# An antibody Fv against a Mycoplasmatota thioredoxin family protein

Target, a thioredoxin family protein from Mycoplasmatota: METLLWKEAQEKIEKGVVLLEFFVTWCGDCKMMQPVMETVSEHFKDNKNVQIIKVNAEESGLFRKAGTRFEVLKVPTQLVLKDGEILFKNFEYCPKEKLIQEVEKALTK

Starting Fv, numbered sequentially along each chain: VH: QVQLVQSGAEVKKPGSSVKVSCKASGYSLAGALLSWVRQAPGQGLEWIGGIFPLLDFINYNAKFQGRVTITVDKSTTTAYMELSSLRSEDTAVYFCARPDSDNSFSSLAVWGQGTTVTVSS VL: DIQMTQSPSSLSASVGDRVTITCKASQSIEKGLAWYQQKPGKAPKFLIYAAYILQSGVPDRFSGSGSGTDFTLTISSLQPEDFATYFCQQQYDFPWTFGQGTKLEIK

The predicted pose of the binder on its target:
């Protein structure tokens, strides 16, 4: 699991299966989501076909930008991408079981 | 439409317990943090604790640890807050509150009407 | 616990006035701050989150600013319905904590 600048993340999210989280450092929901993301990362640690990427929504300039590709209207936001296509999106908290399920679905698509 | 409807006012003696209910309509109580907040007469707001049932998450303000129990009955979509060993300074209006959307912990957008608890001898 | 301190405790103002209420955190909470309005006998009403983002349906005469430890709520032109008590709340770490409130009264 890597925390990347948006420019670096943009290069990586277009290919393969990516679990992408947008977060900010000041939100309680983001803090509650951190151990969940760590558990999901551990679950997929030996799968080279899965990337888990975190991006700061404020530093990226993407927070609360309606009409954009990811529409990060709330934090945290989780997306599951396959070859740049959004297959799953969730605002705020997401249980580990749901994230694992959606990543596994993306791997079989 | 999301609503939280609380049980009626209570008058209690010191040393007793009170159990306040908060019934949700329009959604499940399991999918967000449901908080209890109190307000003593003429005073500010104090967070007591909260429960997020789907996550087996409960957090109590340390001030109330050991005296408070927060539970949810999923079958009736009702949350409960029980405060034991009551003292006169526990006289307050008790609110339940939650986010207006699921999967959130922090925003208290939807509030119950409040339950007045008076502790006097 | 993160302590939240509001000032002033009360103020008097007239309709049309610009009003500023401040909130200070005992440690940096970055932008993790909310504002609430409460009228007597009512539950609080959620106004602002993330220090500056208005909740849907809140009039644009309300604005919030600040980051770190110092925050302000501003009402640009006070209306009769704005006479209430205002609370800040940090949304940074459990337990959630509130300021003691600022009572805004009609002059």
């Amino acid at each position: 699991m890597e925390t990347l600048l948006w420019k670096e993340a943009q290069e990586k999210i277009e290919k393969g299966v990516v679990l992408l989280e947008f977060f900010v450092t000041w939100c309680g929901d983001c803090k509650m989501m951190q151990p969940v993301m760590e558990t999901v990362s551990e679950h997929f640690k030996d799968n080279k076909n899965v990337q888990i990427i975190k991006v700061n929504a404020e530093e990226s300039g993407l927070f609360r930008k309606a009409g954009t590709r990811f529409e990060v209207l709330k934090v945290p936001t989780q997306l599951v991408l396959k070859d740049g296509e959004i297959l799953f999106k969730n605002f705020e908290y997401c249980p580990k079981e749901k994230l694992i399920q959606e990543v596994e679905k993306a791997l079989t698509k | 439409q999301v609503q939280l409807v609380q049980s009626g006012a209570e008058v209690k003696k010191p040393g007793s317990s009170v159990k306040v209910s908060c019934k949700a309509s329009g959604y499940s109580l399991a999918g967000a943090l449901l908080s209890w907040v109190r307000q003593a007469p003429g005073q500010g707001l104090e967070w007591i604790g909260g429960i997020f049932p789907l996550l087996d998450f409960i957090n109590y303000n340390a001030k109330f640890q050991g005296r408070v129990t927060i539970t949810v009955d999923k079958s009736t979509t009702t949350a409960y807050m029980e405060l034991s060993s009551l003292r006169s300074e526990d006289t307050a209006v008790y609110f339940c509150a939650r986010p207006d959307s699921d999967n959130s912990f922090s925003s208290l957008a939807v509030w119950g009407q409040g339950t007045t608890v008076t502790v006097s001898s | 616990d993160i302590q939240m301190t509001q000032s002033p405790s009360s103020l008097s103002a007239s309709v049309g006035d610009r009003v500023t209420i401040t909130c200070k955190a005992s440690q940096s909470i970055e932008k993790g701050l909310a504002w609430y309005q409460q009228k007597p006998g009512k539950a609080p009403k959620f106004l602002i989150y993330a220090a500056y983002i208005l909740q849907s349906g809140v009039p644009d005469r309300f604005s919030g600013s600040g980051s770190g430890t110092d925050f302000t709520l501003t009402i640009s032109s006070l209306q009769p319905e704005d006479f209430a008590t205002y609370f800040c709340q940090q949304q940074y770490d459990f337990p959630w904590t509130f300021g003691q409130g600022t009572k805004l009264e009609i002059k």

All structures and changes in binding described here were predicted rather than measured.

## The VH loops at target Glu92 and Tyr93

For the binder carrying VH Pro99Lys, the predicted association with the target was favored over that of the starting design. The proline, in CDR-H3, had made no lasting contact, whereas lysine formed a salt bridge with target Glu92 and lay against target Tyr93. Its charged tip and long aliphatic stem probably suited an acid beside an aromatic ring. Elsewhere, VH Leu33 and Phe52 gained contact with target Met32, and VH Leu54 with target Pro95, while VH Ser101 and Asn103 let go of target Glu92 and Tyr93, respectively. This variant became the working design.

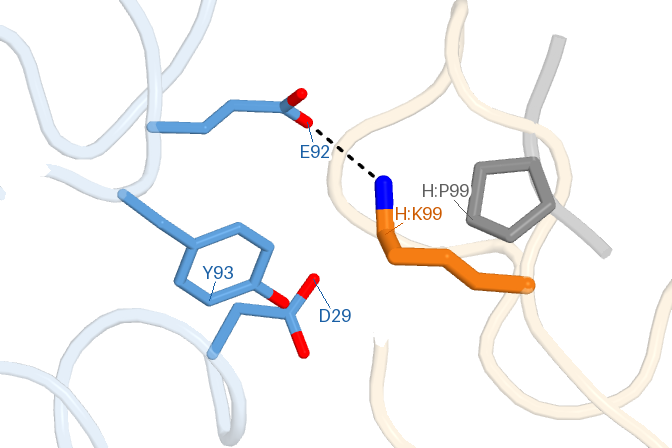
VH Pro99Lys near target Asp29, Glu92 and Tyr93, with the old side chain in gray, the new one in orange and target residues in blue. Dashes in these pictures mark polar contacts in a single prediction; the text counts only contacts that most of the models share.

Computed for VH Phe52Ile: essentially unaltered binding to the target. The CDR-H2 phenylalanine had touched target Met32 and Tyr93, and the smaller isoleucine kept only Tyr93. VH Leu33 also left target Met32, but new packing elsewhere, including VH Lys99 against target Glu92, may have compensated. The replacement was not kept.

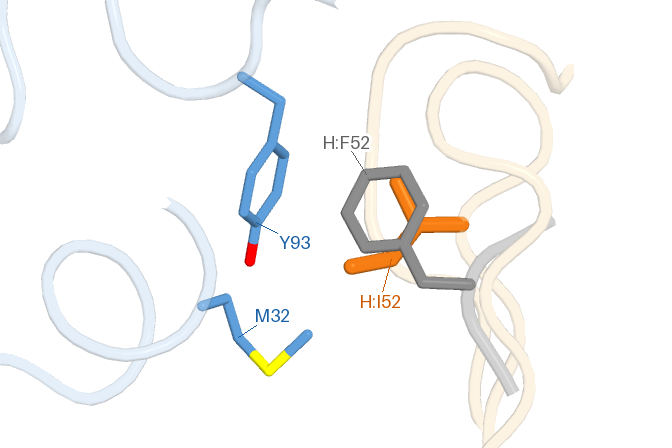
VH Phe52Ile with target Met32 and Tyr93.

## CDR-L1 at target Trp26

With VL Lys31Tyr, predicted binding went up. Lysine had rested on target Trp26 and formed a salt bridge with target Glu58. Tyrosine gave up the bridge but stayed on the tryptophan, and VH Ser107 gained a hydrogen bond to target Asp29. In this setting, aromatic packing may have been worth more than the charge pair. The working design now carried VH Lys99 and VL Tyr31.

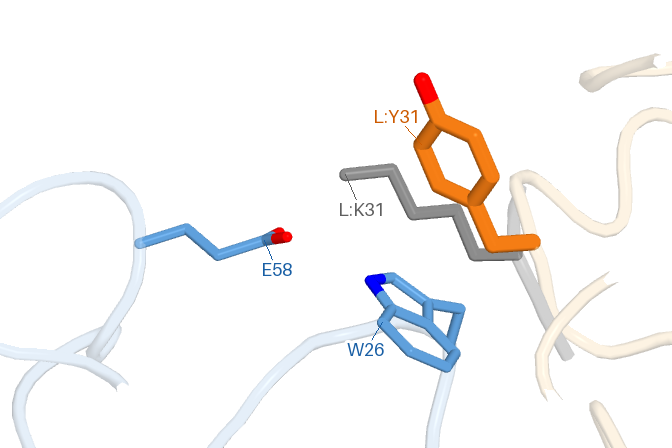
VL Lys31Tyr with target Trp26 and Glu58.

## The VH loops around target Met32

Following VH Phe52Tyr/Leu54Gly and VL Ile53Val, the binder was expected to hold the target far less tightly than the working design. VH Phe52 had contacted target Met32 and Tyr93, VH Leu54 had covered target Pro95, and VL Ile53 had grazed target Arg64. The variant could not be placed reliably on the target, so its contacts were unknown. Lost hydrophobic surface and a looser CDR-H2 were plausible causes, but no single replacement could be blamed.

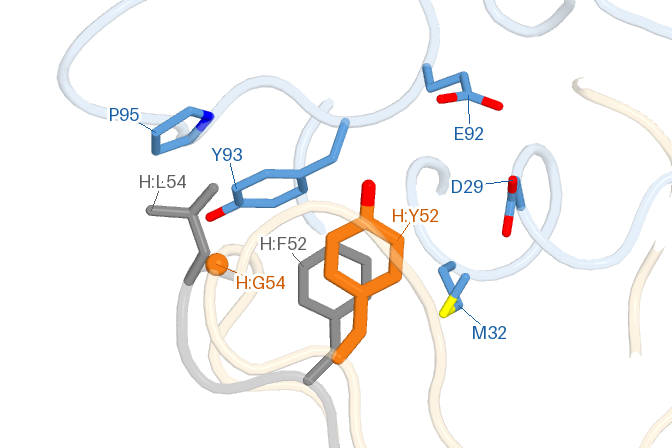
VH Phe52Tyr/Leu54Gly with target Asp29, Met32, Glu92, Tyr93 and Pro95.

Under VH Leu33Phe, the modelled affinity moved sharply downward. Both side chains met target Met32 from CDR-H1, but with phenylalanine present, VH Phe52 and Leu55 lost their contact with that methionine. The larger ring appeared to crowd its neighbors, and a new contact from VL Trp96 to the same residue did not make up for it. Leucine stayed.

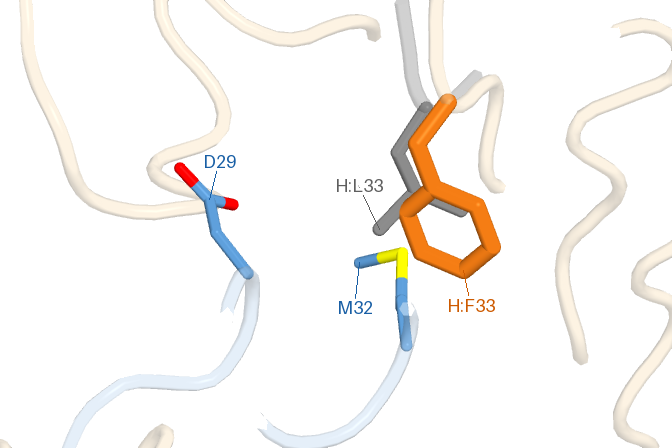
VH Leu33Phe with target Asp29 and Met32.

## The VL loops at target Trp26 and Arg64

VL Gly32Ala was predicted to be strongly unfavorable for binding. The CDR-L1 glycine had only brushed target Trp26, and alanine pressed against it. However, target Gly28 lost its backbone hydrogen bond with VL Gln91 and its packing with VL Trp96, and the bond from VH Ser107 to target Asp29 disappeared. Even a methyl group seemed enough to unseat nearby CDR-L3.

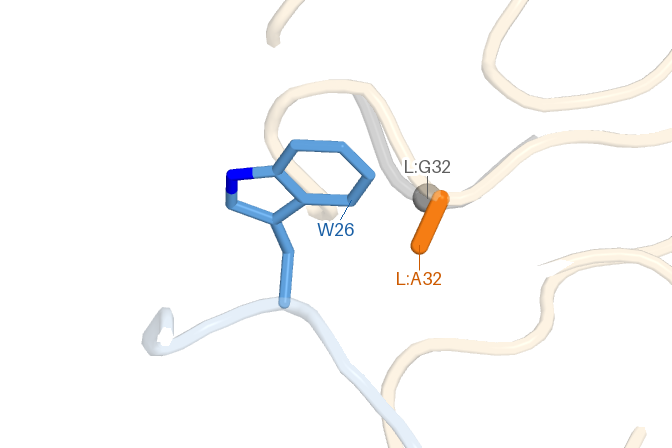
VL Gly32Ala with target Trp26.

For the binder carrying VL Ile53Leu, the computed association was heavily disfavored relative to the working design. Either isomer in CDR-L2 made only glancing contact with target Arg64, so the local contacts did not explain the drop. The losses lay farther away and included the VL Gln91 backbone bond to target Gly28 and the VL Asp93 salt bridge with target Lys31.

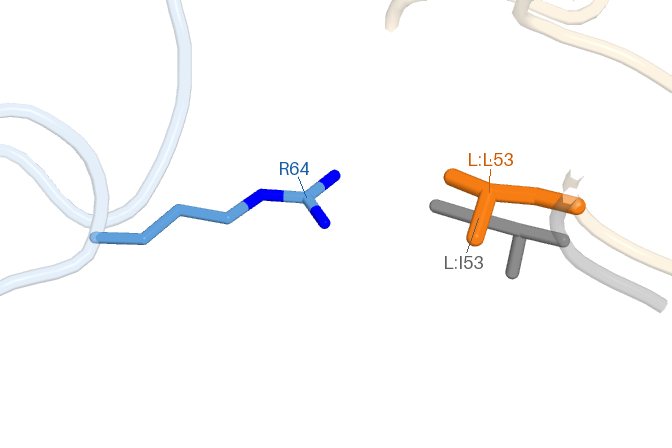
VL Ile53Leu with target Arg64.

## The VH face and its rim

Computed for VH Phe52Val/Phe57Tyr/Ser104Ala: much weaker binding to the target. In CDR-H2, valine still reached target Met32 and Tyr93, and tyrosine still reached Met32. The clearest change was in CDR-H3, where VH Ser104 had hydrogen-bonded to target Glu92 and the backbone of target Val75, while alanine merely leaned on target Lys74. The missing hydroxyl was a likely contributor, although no variant isolated it.

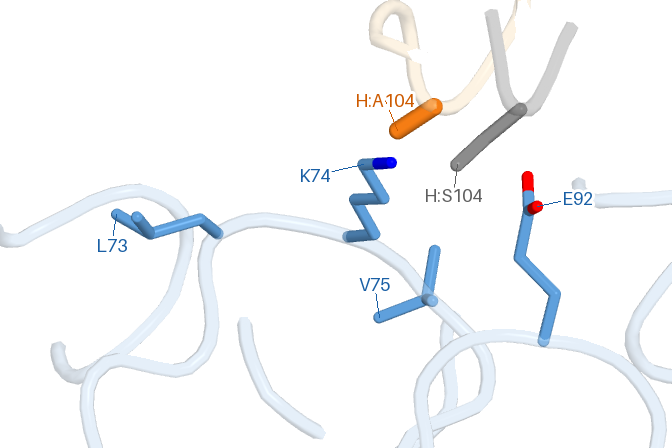
VH Ser104Ala with target Leu73, Lys74, Val75 and Glu92.

With VH Gly31Asn, predicted binding went down. Neither residue at this CDR-H1 position held a steady contact, and the only changes elsewhere were gains in packing, so the contacts left the result unexplained. Glycine may have allowed a loop shape less accessible to asparagine.

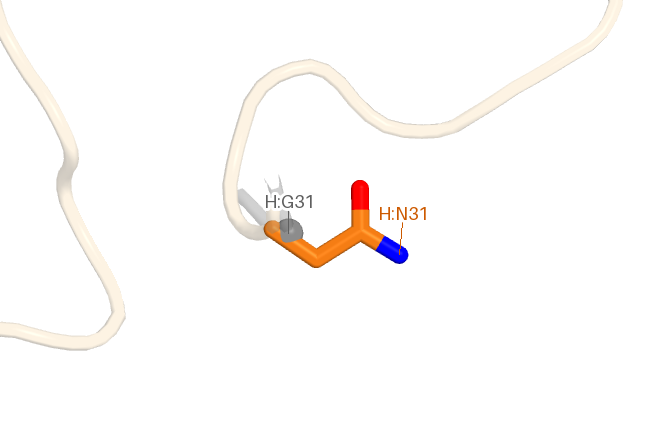
VH Gly31Asn, with no target residue near enough to be drawn.

## Both chains along target Trp26 to Met32

Following VH Leu33Phe and VL Gly32Val/Gln91Tyr, the Fv was predicted to bind far less tightly. The original residues had met target Met32, Trp26 and Gly28, respectively, but the variant gave no trustworthy binding arrangement. Every replacement added bulk, and both VH Phe33 and a side chain at VL position 32 had already been costly alone. Crowding was therefore a reasonable inference, with the role of VL Tyr91 unresolved.

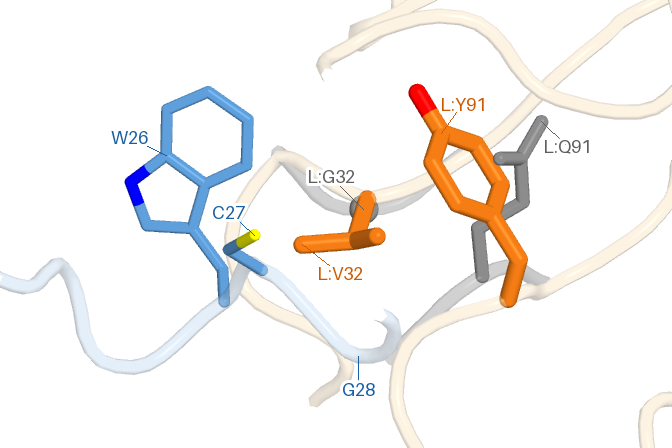
VL Gly32Val/Gln91Tyr laid onto the earlier design's pose, with target Trp26, Cys27 and Gly28.

Under VH Phe52Ile, now made in the working design containing VL Tyr31, the computed affinity fell steeply. Isoleucine kept contact with target Met32 and Tyr93, but VH Leu33 and Leu55 came away from Met32, and VH Ser104 lost its bond to target Val75. The phenylalanine ring may have helped position its neighbors. The earlier neutral result for this replacement did not transfer to a background differing by a single residue.

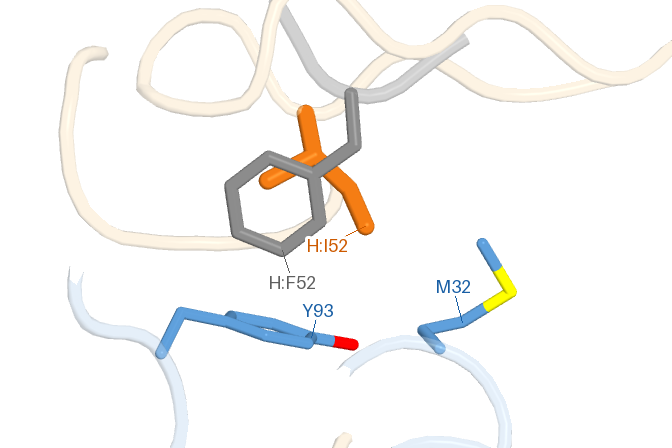
VH Phe52Ile beside target Met32 and Tyr93.

VL Gly32Phe/Tyr92Ile/Asp93Leu was modelled as highly unfavorable for binding. In CDR-L3, VL Tyr92 had lain against target Trp26 and made a backbone hydrogen bond to target Lys31, which also paired with VL Asp93. The new complex was too uncertain to interpret. Removing the aromatic ring and the acid could have hurt, as could forcing a large side chain into the glycine's place beside target Trp26.

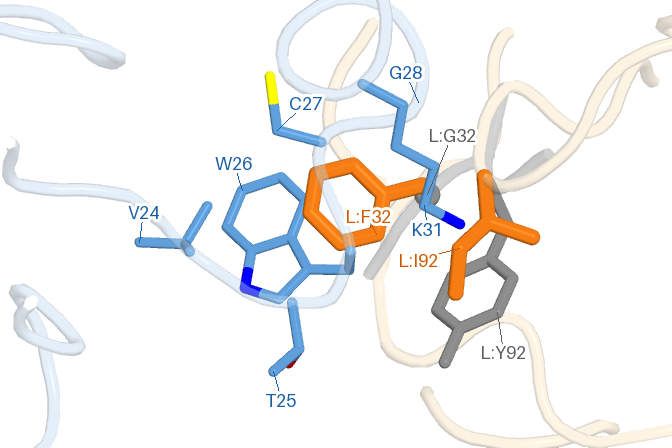
VL Gly32Phe/Tyr92Ile laid onto the earlier design's pose, with target Val24 through Gly28 and Lys31.

## CDR-L2, CDR-L3 and the neighboring loops

For the binder carrying VL Ile53Trp, the predicted association was strongly disfavored relative to the working design. Despite its size, tryptophan only skimmed target Arg64, as isoleucine had. VH Ser107 lost its bond to target Asp29, while contacts were gained at target Glu92 and Thr25. These shifts did not readily account for so large a decline.

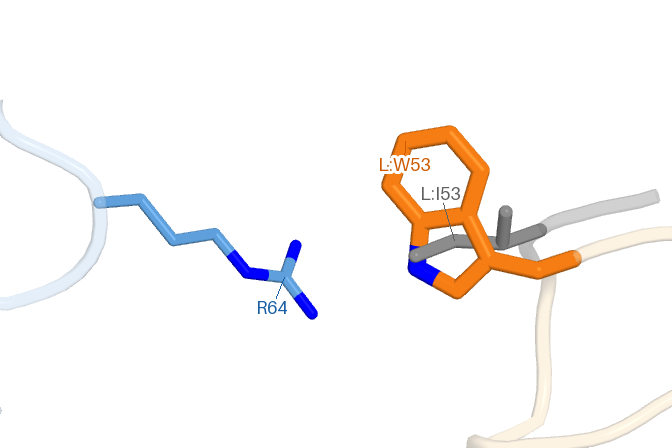
VL Ile53Trp with target Arg64.

Computed for VH Phe52Ile with VL Tyr31Lys/Gln91Ser: far weaker binding. The restored lysine recovered its salt bridge with target Glu58, and serine preserved the backbone bond to target Gly28. Isoleucine still touched target Met32 and Tyr93, but VH Leu55 again left Met32 and VH Ser104 again lost target Val75. This resembled the preceding VH Phe52Ile variant, although either VL replacement could have shared in the cost.

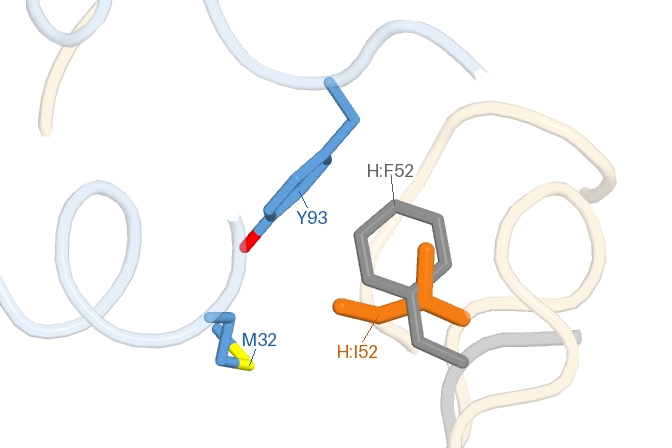
The VH Phe52Ile replacement in this variant, with target Met32 and Tyr93.

With VL Trp96Thr, modelled binding went down markedly. The CDR-L3 tryptophan had covered target Gly28, whereas threonine made no stable contact, and the VH Ser107 bond to target Asp29 was lost. A glycine leaves its backbone open to a broad ring, and threonine was probably too short to reach it.

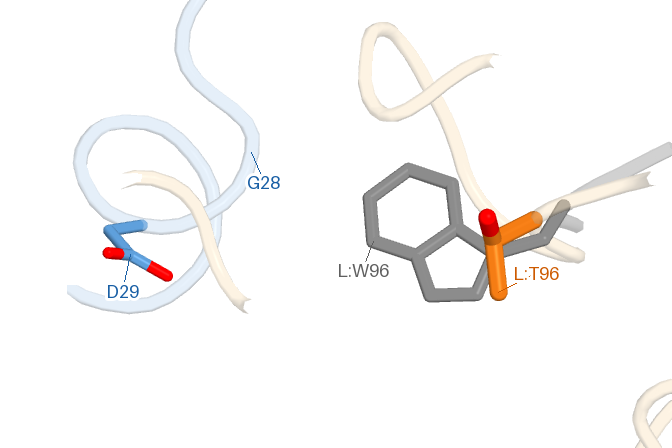
VL Trp96Thr with target Gly28 and Asp29.

Following VL Tyr31Lys/Tyr52Asp/Gln91Thr, the binder was expected to bind more tightly than the working design. Lysine stayed on target Trp26 without regaining the bridge to target Glu58, and threonine kept the backbone bond to target Gly28. Neither tyrosine nor aspartate at VL position 52, in CDR-L2, made steady contact. The contacts thus did not explain the gain. Since tyrosine alone had outperformed lysine at VL position 31, the benefit probably involved one or both of the other replacements. The VH Ser107 bond to target Asp29 vanished here too, so its loss was unlikely to explain the earlier declines alone. All three replacements were kept.

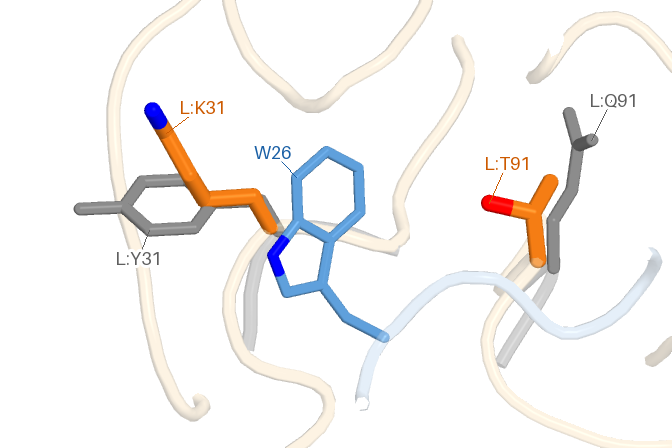
VL Tyr31Lys/Gln91Thr with target Trp26.

## The whole interface

This last variant was the best overall, with a confidently modelled interface and far better predicted binding than the start. Because VL position 31 had returned to lysine, its net changes were VH Pro99Lys and VL Tyr52Asp/Gln91Thr.

Final design: VH: QVQLVQSGAEVKKPGSSVKVSCKASGYSLAGALLSWVRQAPGQGLEWIGGIFPLLDFINYNAKFQGRVTITVDKSTTTAYMELSSLRSEDTAVYFCARKDSDNSFSSLAVWGQGTTVTVSS VL: DIQMTQSPSSLSASVGDRVTITCKASQSIEKGLAWYQQKPGKAPKFLIYAADILQSGVPDRFSGSGSGTDFTLTISSLQPEDFATYFCQQTYDFPWTFGQGTKLEIK

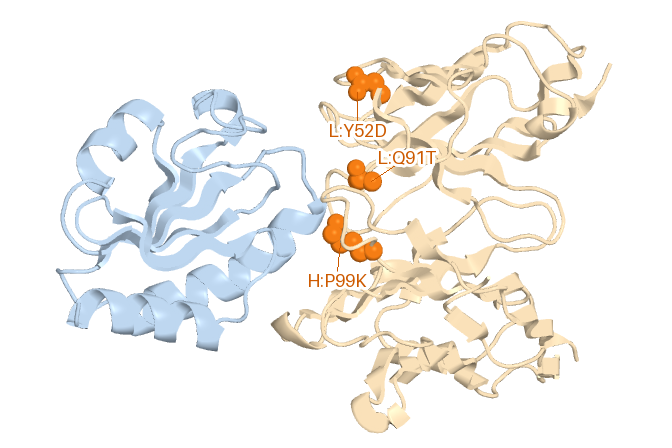
The final complex, with the target in pale blue, the binder in pale orange and side chains that differ from the start as orange spheres.

On the VH side, the predictions favored a fitted hydrophobic cluster of Leu33, Phe52, Leu55 and Phe57 around target Met32 and Tyr93. They also favored lysine at VH position 99, whose salt-bridge partner was target Glu92 at first and target Asp29 in the final design. That design kept the small hydroxyl side chain of VH Ser104 at target Val75 and Glu92, and the ring of VH Phe105 among target Val24, Trp26, Cys27, Phe63 and Val75.

On the VL side, they favored lysine or tyrosine at position 31 and the retained Tyr92 against target Trp26, with the acid of VL Asp93 facing target Lys31. Target Gly28 was best served by the large ring of VL Trp96 and a backbone bond from VL position 91, where threonine did well in combination with VL Asp52. The predictions argued against added bulk at VH Leu33 or VL Gly32, against shrinking VH Phe52 or VL Trp96, and against treating VH Gly31 or VL Ile53 as free to change merely because they made little contact.